# Mutating a nanobody against a Nudix hydrolase domain

A phenylalanine, in a loop just beyond a helix, is the only aromatic residue at this binding site. The target is a Nudix hydrolase domain-containing protein from a Bacillota bacterium, and the binder is a nanobody. All structures and binding effects here come from computation, not measurement.

Target sequence: MQYPKHIVYVTGIIENEQGEILMIKSSYRPGWEPPGGIVELGEDAITAVVREVKEETGYDVKITGILSVVQNTGSPGSEAKFGLVFKGEPTGGQAQTSAESLAVAWLPPDQALELIQAEGMKVRVLDALAFAGKVNFKAYISKPSFQVVRELR

Starting nanobody: EVQLVESGGGLVQAGGFLRLSCELRGSTFGTGTSAWFRQAPGKEREFVAGMTSSGLGAEFVKGRFTISRDNAKSTVYLQMSSLKPEDTAIYFCARRTKPRLGYPEDTFEYWGRGTQVTVSS

Modelled complex:
């Protein structure tokens, strides 16, 4: 008997001094999204988000806080996900694309929202924009359609 | 010098409506972020609604409170509907000029004196 497993995903909401957020254009799904990825065995979540931001955007970043926790509960035969959404700021590096990112840009938040097509990624950015000192929790399902099923603020 | 002047508070029955106003005086409107916070007796001050310089709004009281602005009057509004006794609080208008993500209380530079909203059952 094995315990249930969840993928741990991290997202970086990286803000520069102009109030823009760091975004990538995904190579494998429509639209733009903040950088992120899966936490690998042997690393903590902050290490993971810093690594993913560097790999996907070329920027070095410092994580300054946690903004929200999101959960996609999944479906039978599909892995469930827990997402941690971190706030950070750039400390160095320069824009570089990767196999997973076709473009890298700093975008005003309202423009960034218009370019996001994945509902789960839009929720992450909307929660960051509404962050007021307390970490949000949201649970959602993706099928048959996107639906937030629990929220705690 | 920058001043924020709130008005529109008062006593209202549960289920009622109220519109709070926050006039910005002494500065050019439209270059900053505005927000409403509230504080009930014995509670920490909490975020209610905010709006960026570009006009993007956020509200924590789902479906009941709406933030808006009138640039010509340098005024930000909080439209409150379906009021409940738990909305009773002093409501503060706040403003900052620096761009920052979200509405953490400690990022706001200017604060009004507050306006009392009392909702009776």
């Amino acid at each position: 008997m094995q315990y249930p497993k969840h993928i741990v995903y991290v997202t970086g909401i990286i803000e520069n001094e102009q109030g823009e957020i760091l975004m990538i254009k995904s190579s494998y799904r429509p639209g733009w999204e903040p950088p992120g990825g899966i936490v690998e065995l042997g690393e903590d979540a902050i290490t993971a988000v810093v690594r993913e931001v560097k790999e996907e955007t070329g920027y070095d970043v410092k994580i300054t806080g946690i903004l929200s926790v999101v959960q996609n509960t999944g479906s039978p035969g599909s892995e469930a996900k827990f997402g941690l959404v971190f706030k950070g700021e750039p400390t160095g590096g320069q824009a570089q694309t990767s196999a997973e990112s076709l473009a890298v840009a700093w975008l005003p938040p309202d423009q960034a929202l218009e370019l996001i097509q994945a509902e789960g990624m839009k929720v992450r950015v909307l929660d960051a924009l509404a962050f007021a000192g307390k970490v949000n929790f949201k649970a959602y399902i993706s099928k048959p359609s996107f639906q937030v099923v629990r929220e705690l603020r | 010098e920058v001043q924020l002047v709130e008005s529109g508070g008062g006593l209202v029955q549960a289920g009622g409506f109220l519109r709070l106003s926050c006039e910005l005086r002494g500065s050019t409107f439209g270059t900053g972020t505005s927000a409403w916070f509230r504080q009930a007796p014995g509670k920490e001050r909490e975020f209610v609604a905010g709006m960026t310089s570009s006009g993007l709004g956020a509200e924590f009281v789902k479906g009941r409170f709406t933030i808006s602005r009138d640039n010509a009057k340098s005024t930000v509004y909080l439209q409150m509907s379906s009021l409940k006794p738990e909305d009773t609080a002093i409501y503060f208008c706040a403003r900052r000029t620096k761009p920052r993500l979200g509405y953490p209380e400690d990022t706001f530079e200017y604060w009004g004196r507050g306006t009392q909203v009392t909702v009776s059952s």

Numbering runs sequentially along each chain rather than following an antibody scheme. Mutations are always in the binder, and each design is built from and compared with the best design so far.

## Design 1

Q: Is L56Y + P99K + P104F predicted to help or hurt?

A: It hurts. Originally, Leu56 in CDR2 rests against the target's Asp110, while in CDR3 Pro99 meets the target's Gln18 and Pro104 grazes its Phe131 and Ala132. The variant cannot be placed reliably. Added bulk or a looser CDR3 may be responsible, but no single mutation can be blamed.

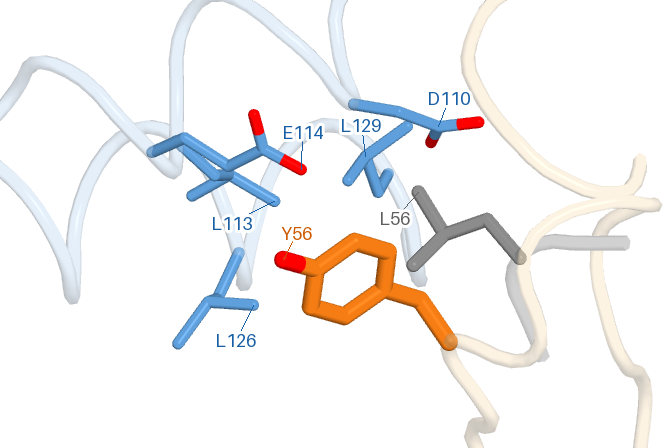
L56Y near the target's Asp110, Leu113 and Leu129, with the old side chain gray, the new one orange and target residues blue. The close-ups each come from a single predicted structure, whose polar contacts are dashed; the text follows the consensus of the predictions, so the two can differ.

## Design 2

Q: With S54A + R100W + G102I, would the binder be expected to hold the target more firmly?

A: No, less firmly. Ser54 in CDR2 loses the hydroxyl that can hydrogen-bond to the target's Asp110. In CDR3, Trp100 removes a positive charge near the target's Lys87, and Ile102 adds bulk where glycine skims the target's Ala128, Leu129 and Phe131. Crowding may outweigh any charge relief, though the variant's position is too uncertain to tell.

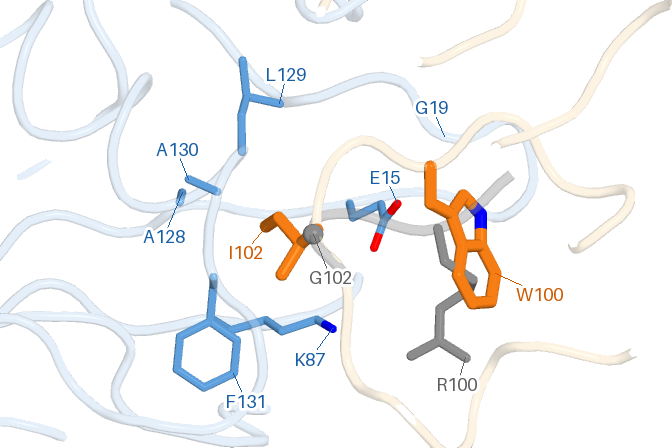
G102I and R100W laid onto the earlier pose, near the target's Glu15, Lys87, Leu129 and Phe131.

## Design 3

Q: Is the L101I variant a stronger binder in the model?

A: Yes, stronger. Leu101 in CDR3 lies against the target's Ala128 and Leu129. Isoleucine keeps the backbone hydrogen bond to the target's Glu15 and nestles against Glu15, Lys87 and Leu129. Its shape seems to seat the loop better, since the binder's Gly102 gains a backbone hydrogen bond with Leu129. L101I is carried forward.

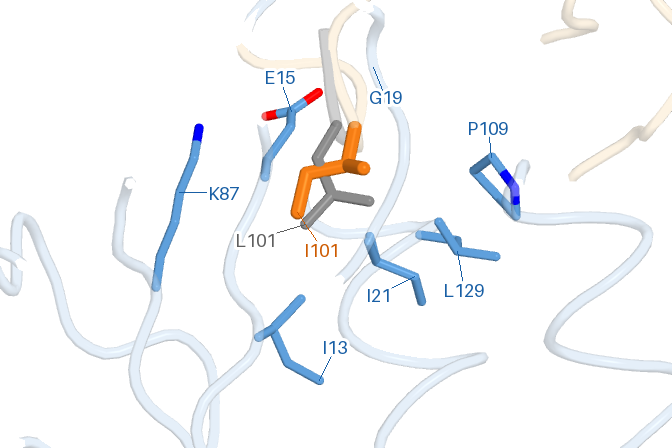
L101I among the target's Ile13, Glu15, Ile21, Lys87 and Leu129.

## Design 4

Q: Does Y103F help or hurt predicted binding?

A: Neither. Both CDR3 rings lean on the target's Ala130, and both residues pair backbone to backbone with its Phe131. The hydroxyl appears dispensable. Tyr103 stays.

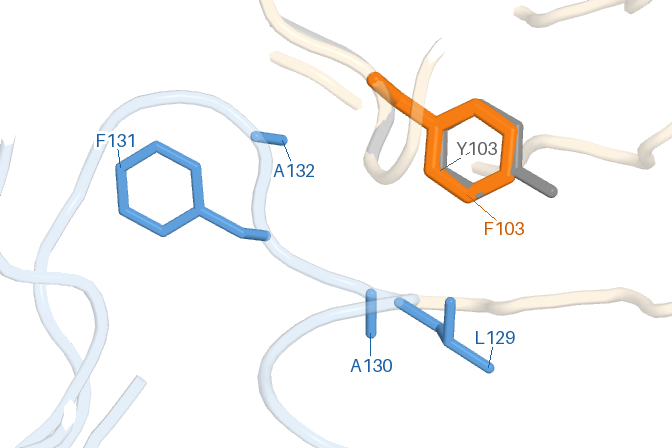
Y103F beside the target's Ala130, Phe131 and Ala132.

## Design 5

Q: Had the binder carried I101V + G102L, would its predicted grip be firmer?

A: No, far less firm. These CDR3 positions supply backbone hydrogen bonds to the target's Glu15 and Leu129, and the variant finds no dependable placement. Valine may underfill the space at 101, or leucine may obstruct the close approach that glycine allows.

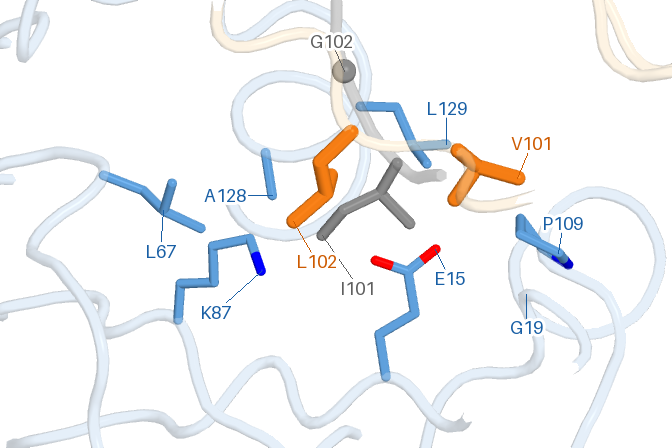
I101V and G102L near the target's Glu15, Lys87, Ala128 and Leu129.

## Design 6

Q: Is the P99A + R100S variant predicted to be a stronger binder?

A: No, it binds about as well. In CDR3, Pro99 sits against the target's Gly19, whereas alanine only brushes Glu15, Gln18 and Gly19. Arg100 and Ser100 both just reach the target's Glu15. Neither original side chain seems essential, and the pair is not adopted.

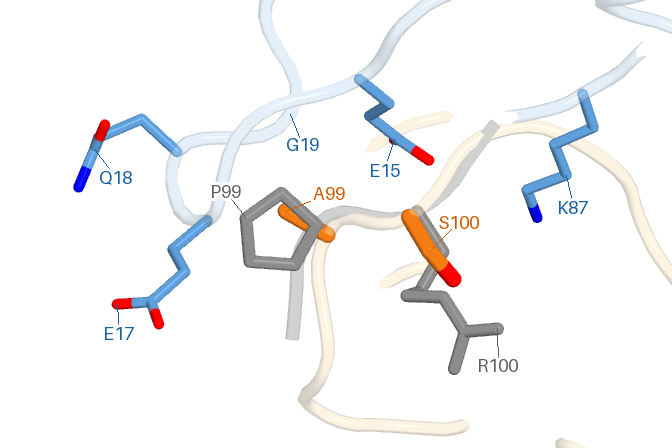
P99A and R100S beside the target's Glu15, Glu17, Gln18 and Gly19.

## Design 7

Q: In the model, does P99S help or hurt?

A: It helps. Position 99 trades contact with the target's Gly19 for contact with Pro109 and Leu129, plus a hydrogen bond to Asp110. Serine can donate hydrogen bonds where proline cannot, which plausibly explains the gain. P99S is kept.

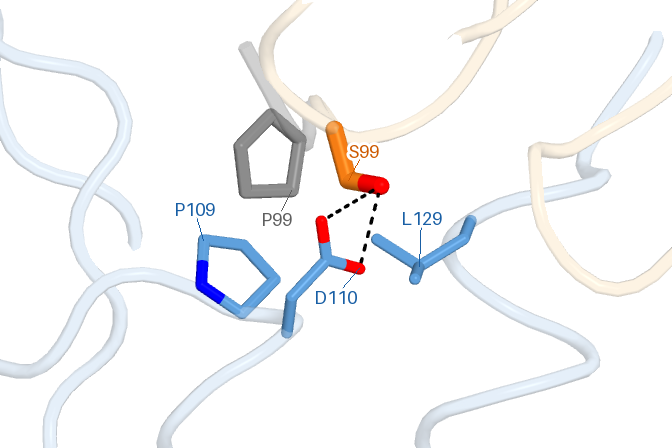
P99S near the target's Pro109, Asp110 and Leu129, with the old binder laid onto the new pose.

## Design 8

Q: Would Y103F + F108L be expected to make the binder hold on more firmly?

A: No, about as firmly as before. Phe103 keeps the target's Ala130 and Phe131 but gives up Ala132. CDR3 position 108 makes no lasting contact with either side chain. The binder's Ser99 gains packing against the target's Asp110 while Gly102 loses a backbone hydrogen bond with the target's Ala128, perhaps an even trade. Neither mutation is kept.

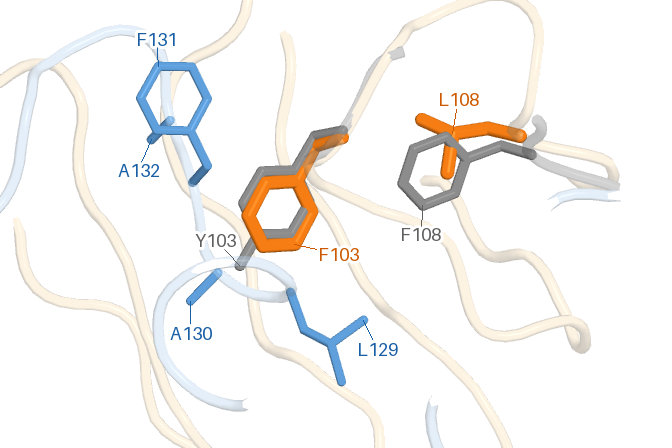
Y103F and F108L, with the target's Leu129, Ala130, Phe131 and Ala132.

## Design 9

Q: Is the L56I + P104E variant computed to be a stronger binder?

A: No, it is a much weaker one. The binder shifts, and position 56 leaves the target's Ala130 and Arg153 for Asp110. Glu104, replacing a proline with no stable contact, forms a salt bridge with the target's Lys87 and touches Phe131 and Ala132.

The binder's Phe60 and Tyr103 also gain interactions, but its Thr52 loses the target's Leu129 and Ala130, and its Ser99 loses the target's Pro109. The lost hydrophobic packing may outweigh the gains.

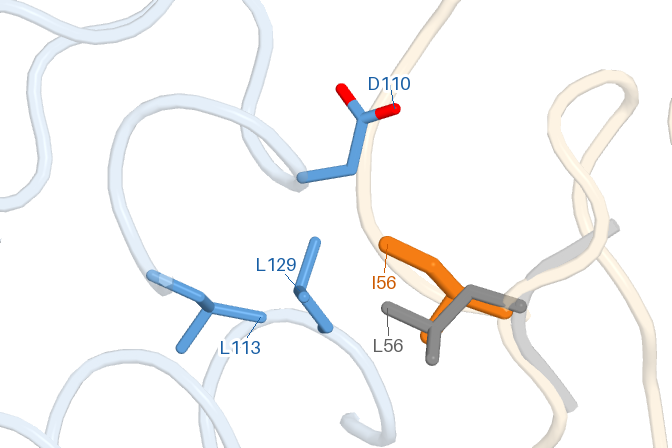
L56I near the target's Asp110, Leu113 and Leu129, with the old binder laid onto the new pose.

## Design 10

Q: Is L56I + Y103F expected to help or hurt?

A: It helps. Position 56 keeps the target's Ala130 and exchanges charged Arg153 for Leu126, a more natural partner for a hydrophobic side chain. Phe103 keeps Ala130 and Phe131 while releasing Ala132. The earlier neutral results with Y103F point toward Ile56, but L56I is not tested alone. Both are carried forward.

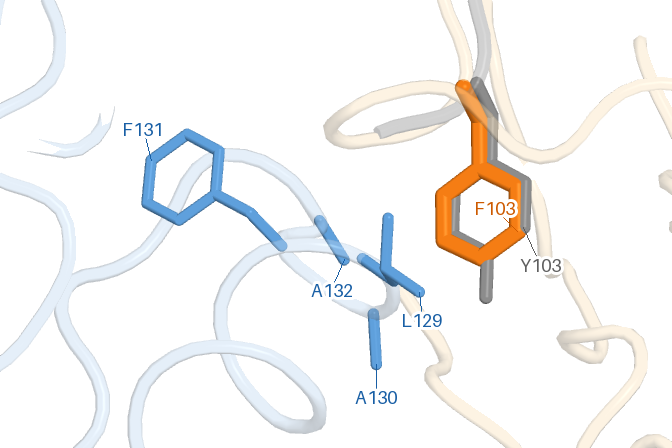
Y103F alongside the target's Leu129, Ala130 and Phe131.

## Design 11

Q: Given A58F + P104E, would the modelled hold be firmer?

A: Yes, firmer. Ala58 in CDR2 hardly reaches the target's Ala130 and Ala132, whereas phenylalanine covers Leu126, Leu129 and Ala130. Glu104 again bridges to the target's Lys87 and meets Phe131 and Ala132.

The binder shifts: Ser54 and Ile56 settle against the target's Asp110, and Phe60 against Ala132. As in design 9, Thr52 loses its contacts, and Ile56 now leaves the target's Leu126. This time Phe58 covers the vacated patch, which may explain the different outcome. Both mutations are kept.

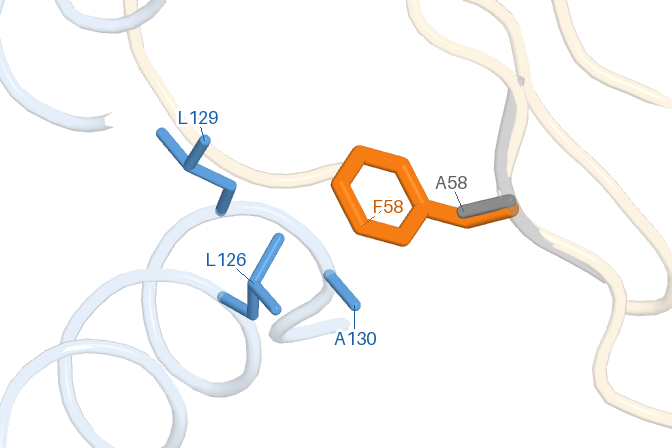
A58F at the target's Leu126, Leu129 and Ala130, with the old binder laid onto the new pose.

## Design 12

Q: Is the T31P variant a stronger binder, as predicted?

A: No, it binds about as well. Neither threonine nor proline at this CDR1 position engages the target consistently. Thr31 stays.

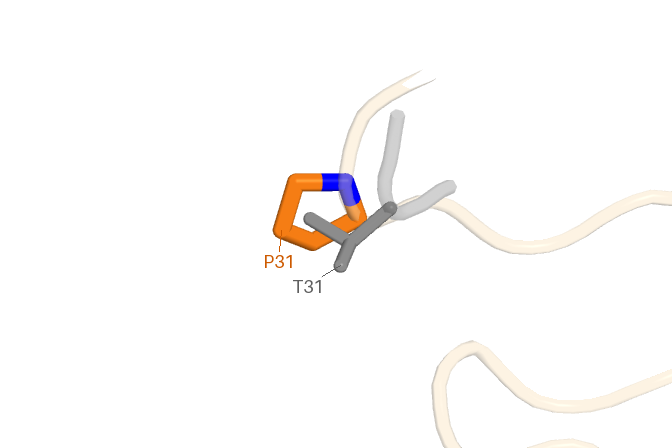
T31P, with no target residue close enough to draw.

## Design 13

Q: Does G57S + D106S + F108L help or hurt the computed binding?

A: It helps. Position 57 in CDR2 and positions 106 and 108 in CDR3 make no lasting target contact before or after. The binder's Arg100 no longer sits near the target's like-charged Lys87, and its Phe60 loses the target's Ala132. Reduced repulsion could contribute, but the contacts do not clearly explain the gain. All three are retained.

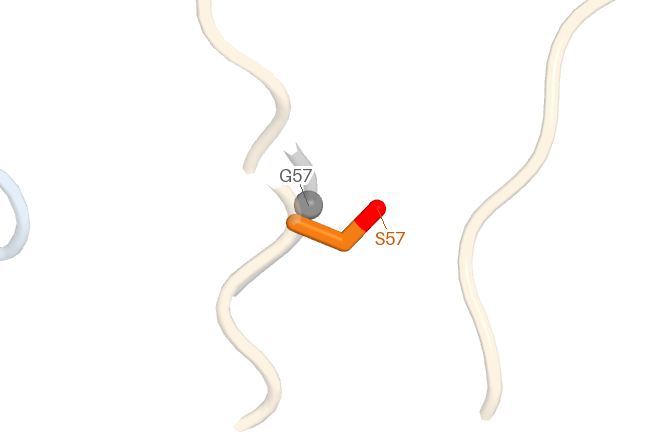
G57S, with no target residue near enough to show.

## Design 14

Q: With I56A, would the binder be predicted to hold on more firmly?

A: No, less firmly. Ile56 presses against the target's Asp110, which alanine scarcely reaches. The binder's Ser54 switches from packing against Asp110 to hydrogen-bonding with it, apparently too little to replace the missing bulk. Ile56 stays.

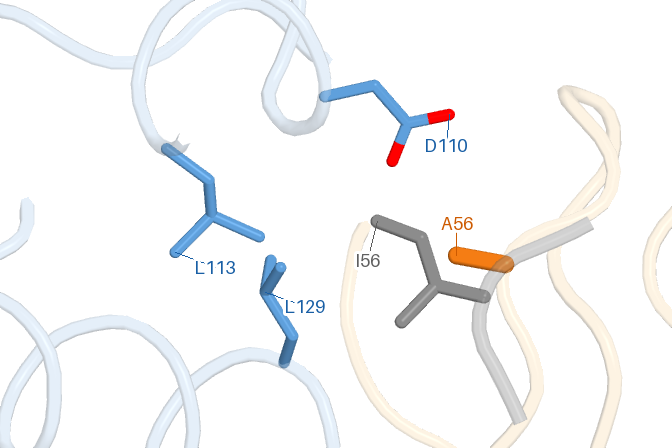
I56A near the target's Asp110, Leu113 and Leu129.

## Design 15

Q: Is the S54K + G102L + E104F variant expected to be a stronger binder?

A: No, it is far weaker. Lys54 replaces a small residue touching the target's Asp110, Leu102 replaces the glycine paired with its Leu129, and Phe104 cannot form the salt bridge to its Lys87. No trustworthy arrangement emerges, so crowding and the lost charge both remain possible causes.

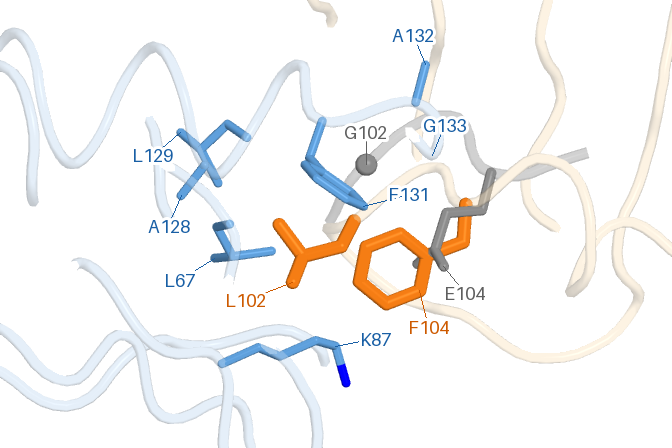
G102L and E104F near the target's Lys87, Leu129, Phe131 and Ala132.

## The best design

Design 13 is the best overall, with a confidently modelled interface and far better predicted binding than the start. It carries L56I + G57S + A58F + P99S + L101I + Y103F + P104E + D106S + F108L.

Final sequence: EVQLVESGGGLVQAGGFLRLSCELRGSTFGTGTSAWFRQAPGKEREFVAGMTSSGISFEFVKGRFTISRDNAKSTVYLQMSSLKPEDTAIYFCARRTKSRIGFEESTLEYWGRGTQVTVSS

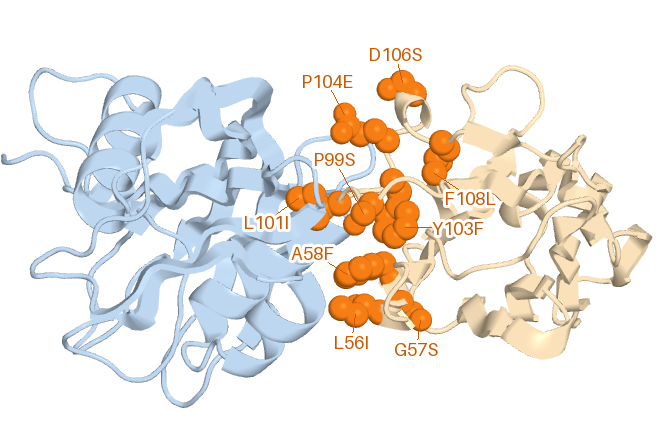
The final complex, with the target pale blue, the binder pale orange and side chains that differ from the start as orange spheres.

## What this target wants

The predictions favor a CDR3 that lies close along the target, with backbone hydrogen bonds from binder positions 101, 102 and 103 to the target's Glu15, Leu129 and Phe131, respectively. Isoleucine suits 101, glycine suits 102, and either tyrosine or phenylalanine serves at 103. Serine is preferred to proline at 99, where it ends up hydrogen-bonded to the backbone of the target's Gln18.

They also favor an aromatic ring at 58 over the target's Leu126, Leu129 and Ala130, together with glutamate at 104 facing its Lys87. Ser54 and Ile56 flank the target's Asp110, while the framework's Phe47 and Phe60 rest against the target's Ala132 and Arg153.

The predictions argue against shrinking 56 to alanine, and against gaining the salt bridge at the cost of hydrophobic coverage. Bulk at 102 also looks risky: every design that adds it fares worse, though always alongside other mutations.